# Designing a minibinder for a TPM domain protein

The target is a TPM domain-containing protein from Candidatus Marinimicrobia, and the sequence used here may represent just one domain of it.

Target sequence: MAHEMFGREDLDDIRFAIKSFERRTSGEIVVSFNKSSAGQPYKTARRIFTKNSLHRTAERNATLIVLFPDEKKFAVIGDEGIHTKVPQNFWDEVVAEMATQFQKGKMAEGLIGGINRLGEVLAQYFPHREDDKNELGDEIRFGDDSESKE

Starting minibinder, 67 residues: MRRREIRIFGYLYEARILSAASNDDDPDIIEIYFELLSPNGSLRVVLAIRKRTNRRLYAIFLYEWDR

A model of the two together, with the target as the first chain:
């Protein structure tokens, strides 16, 4: 699915944006590309969110972006920990910015912009917590490139 | 179809409530479907609430970019 829509350079840029997100915040992000919502985009997005255990972060701060490019729809799920901290119109603005780029056929740019905007804001409220000034210790990182191949 | 001011995560929005339904997987979760009315147009949103505690859970923001 994703490789049919994006060139190799675009996929690398998206992966870089996801990695940058994960380095800046304790929040997790998953990006999913789906051919069809089967007429139930809300249920499809919920299923993906649960299947990836995104509701199980300690701070309830995971985000899912699901694209249905053939249907020209996308969904964003934010967990409860995010909603009480971000500005009132945060989701409206992120969604509108992504949609503007998608309307121009700029799918990779819209997705990268959304990921970067989410990371910028979430870093203020949920900074990445690997910084331990008194120890040269192992960092435990949880997170994958959220682009699924299966 | 009535516009209402609705509070989402502590913030007040002008919204239109479309429907409500229990979550298929957890009947203690009710999902409220509404349309946010904002300067950027309208955005379709699901807000999930735990019935027993009235706690707000996840939200789903859905947008269709070809209008």
């Amino acid at each position: 699915m994703a490789h049919e829509m994006f060139g190799r350079e675009d996929l690398d840029d998206i992966r870089f944006a996801i990695k940058s997100f994960e380095r800046r915040t304790s929040g997790e992000i998953v990006v999913s590309f789906n051919k069809s919502s089967a007429g139930q985009p809300y249920k499809t997005a919920r299923r993906i969110f649960t299947k990836n255990s995104l509701h199980r972060t300690a701070e309830r701060n995971a985000t899912l972006i699901v694209l249905f490019p053939d249907e020209k729809k996308f969904a964003v799920i934010g967990d409860e920990g995010i909603h009480t901290k971000v500005p009132q119109n945060f989701w409206d603005e992120v969604v509108a910015e992504m949609a503007t780029q998608f309307q121009k056929g700029k799918m990779a740019e819209g997705l990268i912009g959304g990921i970067n905007r989410l990371g910028e804001v979430l870093a203020q409220y949920f900074p990445h917590r690997e910084d331990d000034k008194n120890e040269l210790g192992d960092e435990i990182r949880f997170g994958d490139d959220s682009e699924s191949k299966e | 179809m009535r516009r209402r001011e609705i509070r989402i995560f502590g913030y007040l929005y002008e919204a239109r409530i479309l429907s409500a339904a229990s979550n298929d997987d957890d009947p203690d979760i009710i999902e409220i479907y509404f349309e946010l009315l904002s300067p950027n147009g309208s955005l379709r949103v699901v807000l999930a609430i735990r019935k027993r505690t009235n706690r707000r859970l996840y939200a789903i923001f859905l947008y269709e970019w070809d209008r």

The site centres on a target strand running from Lys72 to Asp79, which pairs with the binder's fifth strand through backbone hydrogen bonds. Nearby target helices supply Tyr42, Lys43 and Arg46, along with His83, Trp91, Asp92 and Val95, and a loop presents Gln88.

All structures and outcomes here come from computation, with none measured in an experiment. Each mutant is made from the running best, initially the starting design, and its changes carry forward only if it takes that place.

## E35D

Binder Glu35, in the third strand, makes no lasting contact with the target. Could shortening it to aspartate cost the binder some of its grip?

No, the predicted grip stays about as before. Asp35 is also out of contact, which probably explains the indifference. Elsewhere, binder Leu57 loses its backbone hydrogen bond with target Glu80, while binder Asn23 and Arg44 gain contacts.

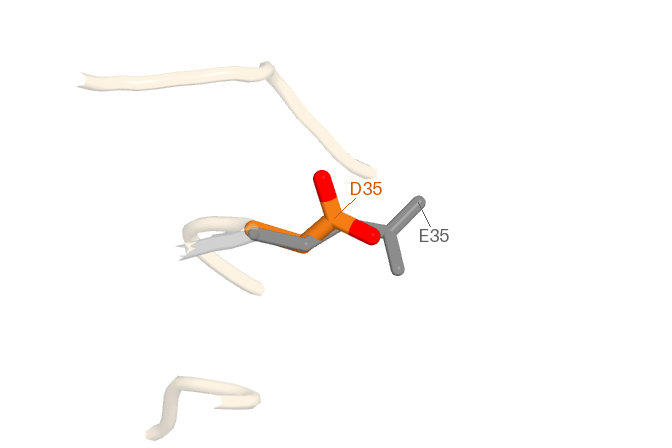
E35D, with no target residue near enough to draw; in close-ups the old side chain is gray, the new one orange and target residues blue. The close-ups each come from a single predicted structure, whose polar contacts are dashed; the discussion ignores those that don't recur across predictions.

## Y13T + S38Y

Binder Tyr13, in the second strand, rests against target Gln88, and binder loop residue Ser38 hydrogen-bonds to target Asp92. Is the effect of these changes on affinity enhancing, neutral or detrimental?

Neutral, by prediction. Thr13 loses touch with the target, while Tyr38 keeps the bond to Asp92 and also leans against it. A loss and a gain may be cancelling.

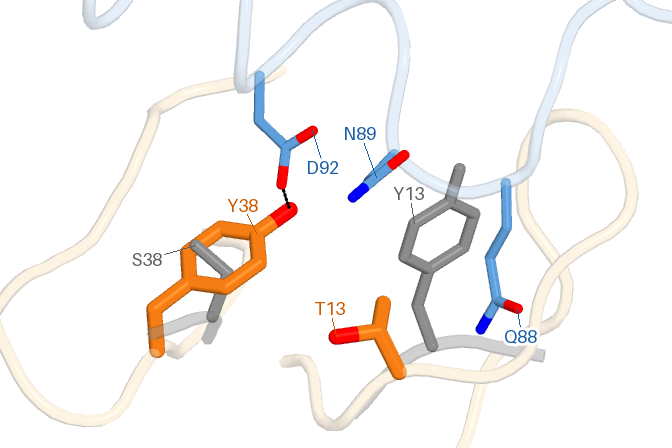
Y13T + S38Y, with target Gln88, Asn89 and Asp92.

## F61L + E64R

In the binder's fifth strand, Phe61 pairs its backbone with target Val76 and touches target Trp91, while Glu64 lies against target Lys73. In your opinion, do these changes push affinity up or down?

Down, as computed. Leu61 keeps the backbone bond but loses Trp91, and Arg64 stays beside Lys73. Either the missing aromatic contact or the neighbouring positive charges could be responsible.

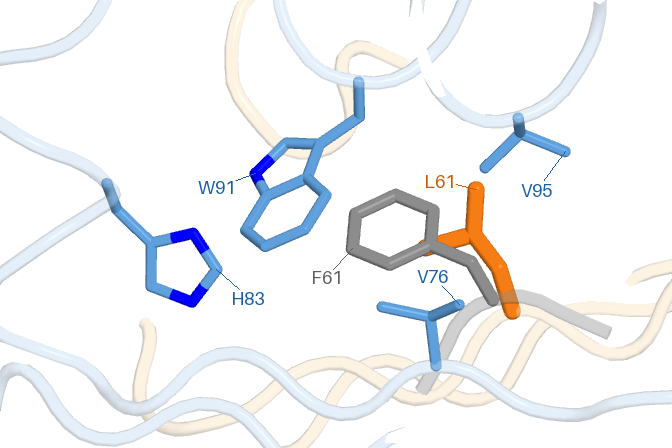
F61L, with target Val76, His83, Trp91 and Val95.

## E31R + E64K

Binder Glu31, in the third strand, forms a salt bridge with target Arg46, and binder Glu64 touches target Lys73. Does reversing both charges undermine what the running best already does well?

Yes, it severely undermines predicted binding. The binder can no longer be placed reliably on the target, so its contacts are unknown. Repulsion from Arg46 and Lys73 is plausible, though neither change is tested alone.

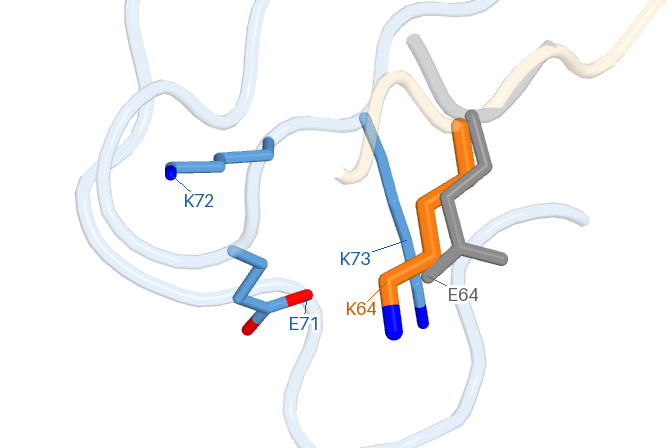
E64K, with target Glu71, Lys72 and Lys73.

## D25E

Binder Asp25 sits in a loop without a steady partner on the target. If it became glutamate, would you call the result a stronger or weaker binder?

Neither; predicted binding is comparable to before. The longer acid grazes target Arg46 and Arg47, apparently too lightly for the opposite charges to help.

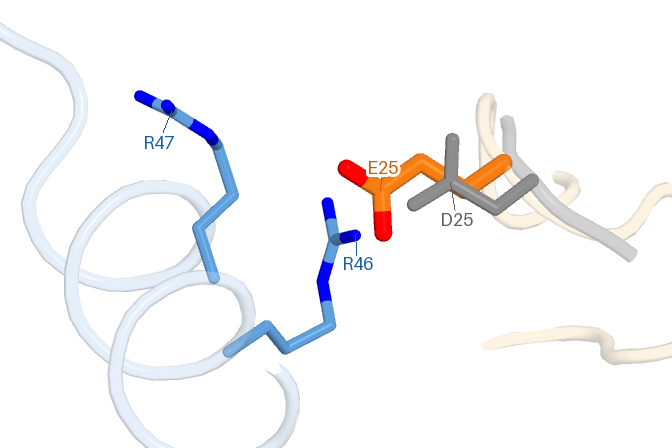
D25E, with target Arg46 and Arg47.

## R44A + Y63V

Binder Arg44, in the fourth strand, only brushes target Tyr42. Binder Tyr63, in the fifth, pairs its backbone with target Phe74 and touches Phe74, Val95 and Ala99. Could shrinking both side chains cost the binder some grip?

No, the predicted grip tightens, and this mutant becomes the running best. Ala44 has no steady contact, and Val63 keeps the backbone bond and the contacts with Phe74 and Val95. Binder Leu43 now reaches Val95 too. Valine suits strands and may let this hydrophobic patch fit more closely, but the credit belongs to the pair.

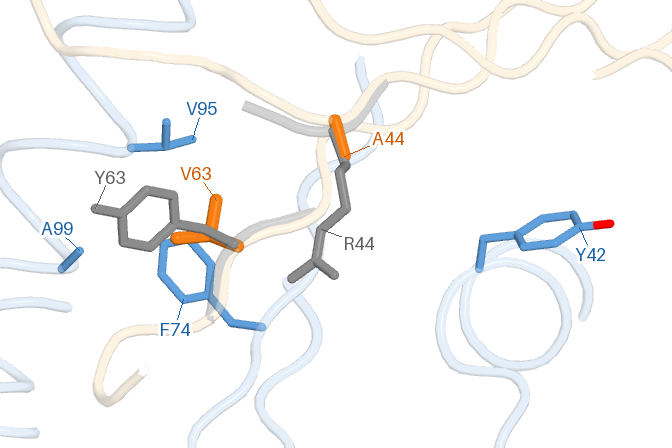
R44A + Y63V, with target Tyr42, Phe74, Val95 and Ala99.

## L62D

Binder Leu62, in the fifth strand, nestles against target Pro41 and Tyr42. Would you classify an aspartate here as enhancing, neutral or detrimental?

Strongly detrimental to computed affinity. Asp62 keeps Pro41 but loses Tyr42, and binder Ser38 loses its hydrogen bond to target Asp92. The likely cost is placing a charge, which prefers water, against a largely nonpolar surface.

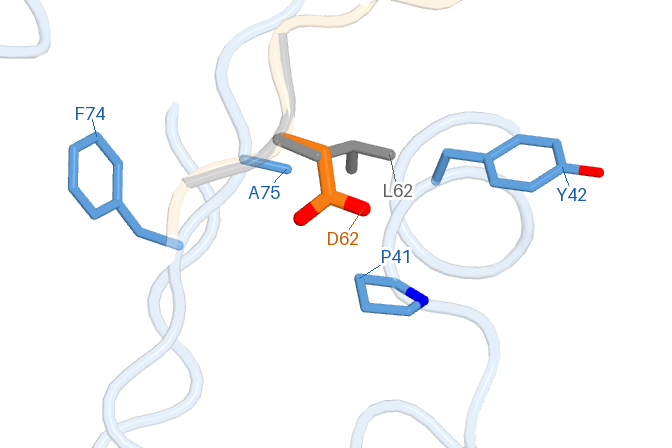
L62D, with target Pro41, Tyr42, Phe74 and Ala75.

## N40H

In the running best, binder loop residue Asn40 makes only glancing contact with target Asp92 and Ala96. Do you think histidine pushes affinity up or down?

Up, by prediction, giving a new running best. His40 hydrogen-bonds to Asp92 and lies against target Asp92, Glu93 and Ala96, while binder Pro39 meets target Asn89. The ring seems to cover more of the helix while offering a polar partner to its acid.

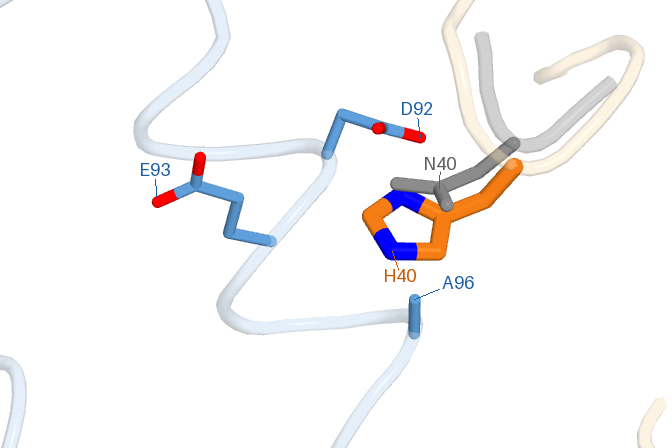
N40H, with target Asp92, Glu93 and Ala96.

## Y13W + E64D

Binder Tyr13 now touches target Gln88 and hydrogen-bonds to the backbone of target Asn89. Binder Glu64 still lies against target Lys73. Do these changes undermine the running best?

Yes, modelled binding weakens. Asp64 keeps its contact, but Trp13 only skims Gln88 and lacks the bond to Asn89. Binder Tyr11 and Leu12 also lose contacts with that target loop. The bulkier ring may unsettle this region, though the shorter acid could contribute.

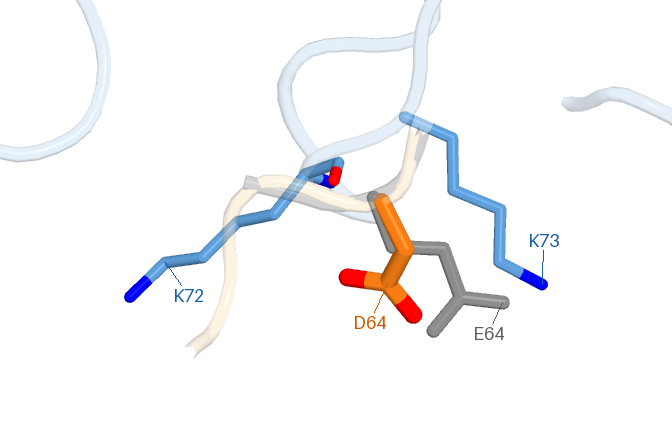
E64D, with target Lys72 and Lys73.

## F61Y

Binder Phe61 pairs with target Val76 and sits against target Trp91. If its ring gained a hydroxyl, would you expect a stronger or weaker binder?

Stronger, as predicted, and this becomes the running best. Tyr61 keeps both interactions and now touches and hydrogen-bonds to target His83, which binder Ala59 releases. The backbone bond between binder Leu57 and target Glu80 returns. Tyrosine probably suits a spot that offers both an aromatic neighbour and a polar partner.

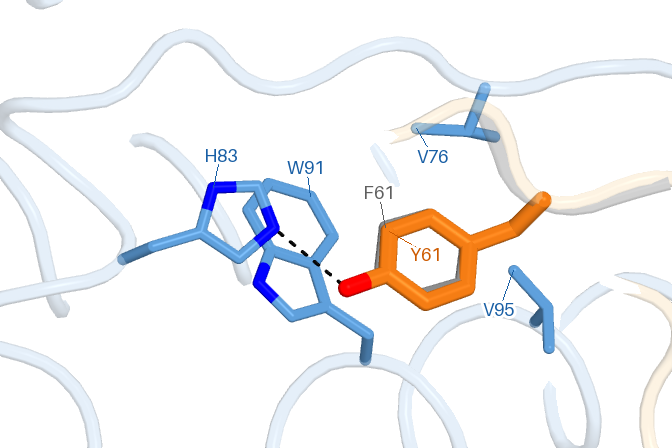
F61Y, with target Val76, His83, Trp91 and Val95.

## V46L

Binder Val46, in the fourth strand, contacts target Tyr42. Could leucine cost the binder some of its grip?

Yes, the predicted grip loosens greatly. Leu46 still touches Tyr42; binder Tyr58 loses target Phe49, and binder Ile60 gains target Arg46. These shifts do not readily explain so large a drop, though the longer side chain may crowd its neighbours.

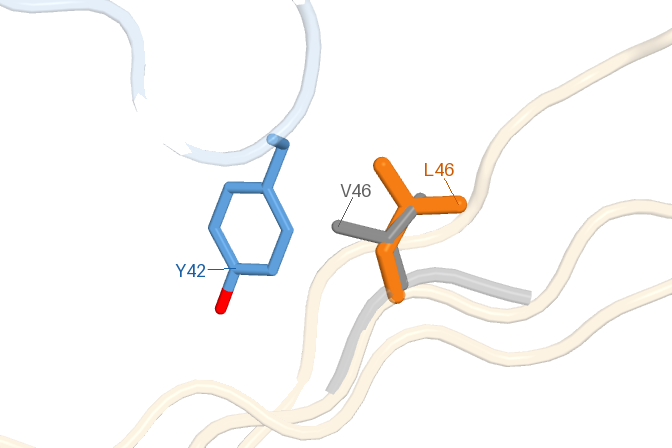
V46L, with target Tyr42.

## Y13F

In the running best, binder Tyr13 rests against target Gln88. Is removing its hydroxyl enhancing, neutral or detrimental?

Highly detrimental to predicted affinity. Phe13 still meets Gln88, but binder His40 loses its hydrogen bond to target Asp92, and binder Phe9 and Leu57 lose their contacts with target Glu80. The effect may be indirect. Since threonine was tolerated alongside S38Y in the starting design, the need for tyrosine may depend on context.

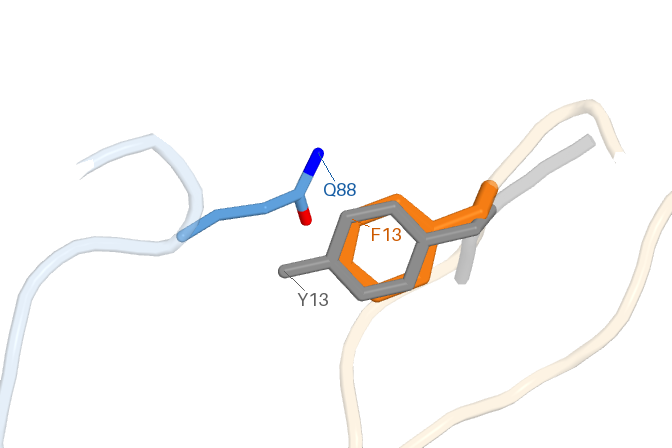
Y13F, with target Gln88.

## D66N

Binder Asp66, in the tail after the fifth strand, lies against target Lys72. Would you say that removing its charge pushes affinity up or down?

Neither direction, the prediction suggests. Asn66 makes only faint contact with Lys72, so this peripheral interaction probably contributes little.

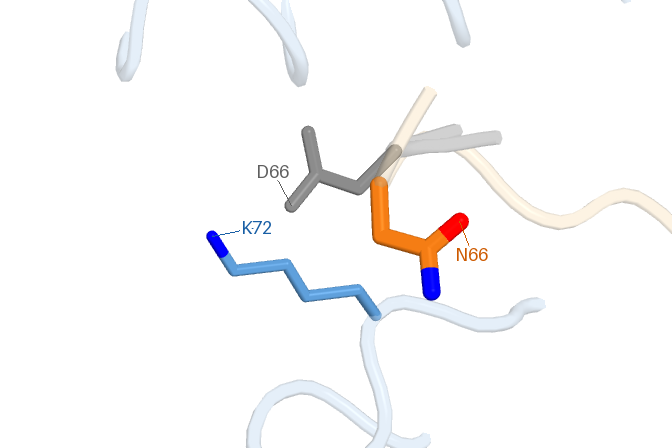
D66N, with target Lys72.

## Y11S

Binder Tyr11, in the second strand, hydrogen-bonds to the backbone of target Val86 and covers target Pro87 and Gln88. Does serine undermine what the running best does well?

Yes, predicted binding falls. Ser11 retains only Gln88. It has a hydroxyl too, but is presumably too short to reach Val86 or cover the proline.

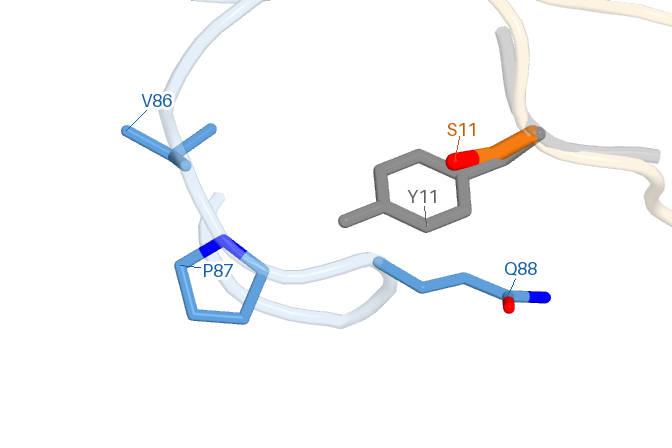
Y11S, with target Val86, Pro87 and Gln88.

## Y13F + V45T

Binder Tyr13 contacts target Gln88, while binder Val45, in the fourth strand, just grazes target Tyr42. With both changed, would you call the binder stronger or weaker?

Far weaker, as modelled. The binder shifts on the target, bringing Phe13 against target Ala96 and leaving Thr45 without a steady partner. Binder Phe9 loses target Glu80 and His83. Y13F also fares very badly alone, so it may account for the drop, leaving the role of V45T unclear.

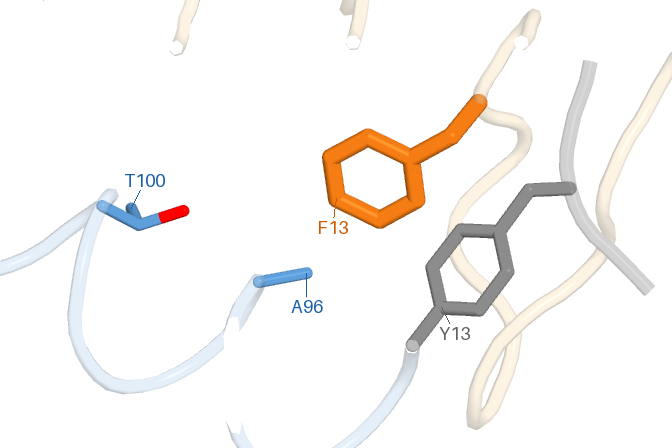
Y13F, with the old binder laid onto the new pose and target Ala96 and Thr100 drawn.

## Y58D + A59V

In the binder's fifth strand, Tyr58 touches target Phe49 and Ile77, and Ala59 pairs its backbone with target Gly78. Could these changes cost the binder some grip?

Yes, the computed grip loosens sharply. Asp58 keeps Ile77 and gains a salt bridge with target Arg46, but loses Phe49. Val59 keeps its backbone bond and meets target His83, while binder Tyr61 loses its hydrogen bond to that histidine. Lost aromatic packing, crowding near His83, or both may outweigh the new salt bridge.

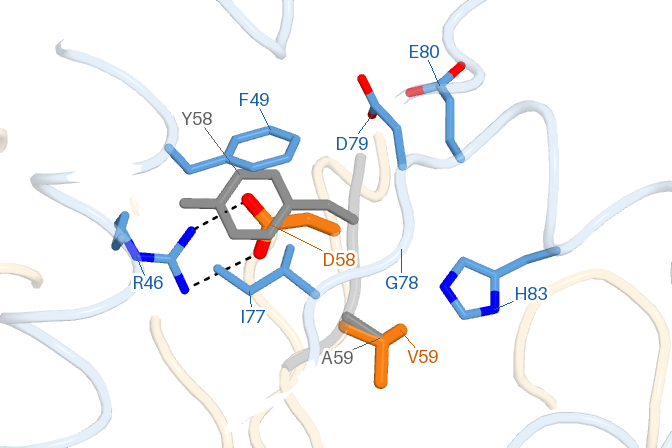
Y58D + A59V, with target residues including Arg46, Phe49, Ile77, Gly78 and His83.

## S38K

Binder Ser38 touches and hydrogen-bonds to target Asp92. How would you classify lysine here: enhancing, neutral or detrimental?

Detrimental to predicted affinity. Lys38 forms a salt bridge with Asp92, but binder His40 loses target Ala96. Size alone seems an unlikely cause, since tyrosine was tolerated alongside Y13T. A flexible charged chain may be a poor substitute for the close hydrogen bond that serine and tyrosine both make.

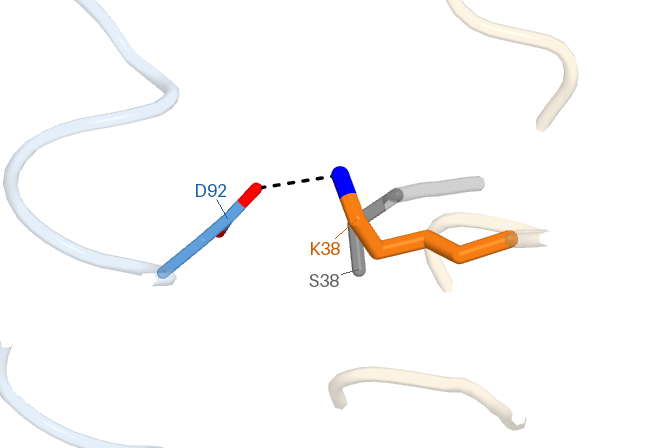
S38K, with target Asp92.

## What this target wants from a binder

The best design overall carries N40H + R44A + F61Y + Y63V. It is predicted to bind far better than the starting design, and its interface is modelled with confidence.

Final sequence: MRRREIRIFGYLYEARILSAASNDDDPDIIEIYFELLSPHGSLAVVLAIRKRTNRRLYAIYLVEWDR

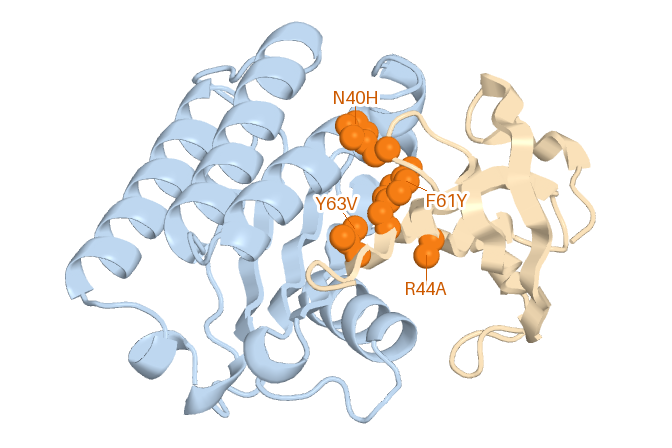
The final complex, with the target pale blue, the binder pale orange and side chains that differ from the start as orange spheres.

The predictions favor a binder strand, spanning positions 57 to 65, that pairs with the target's backbone and carries mostly hydrophobic side chains. Binder Tyr58 covers target Phe49 and Ile77, Tyr61 joins target His83 and Trp91, and Leu62 meets target Pro41 and Tyr42. Valine serves at binder position 63 when paired with Ala44, and is much preferred to leucine at 46. Binder Trp65 sits among target residues including Phe74, Phe102 and Met107, though no mutant tests it.

Around this strand, the predictions favor binder tyrosines at 11 and 13 against the target's Gln88 loop, and binder Ser38 and His40 as hydrogen-bond partners for target Asp92. Binder acids at 24, 25 and 31 complement the target's positive patch at Lys43 and Arg46.

The predictions argue against an acid at binder position 62 or lysine at 38. From paired changes, they also caution against positive charges at 31 and 64 and against losing the rings at 58 and 61. Neither a new salt bridge nor a conservative change guarantees that predicted affinity will hold.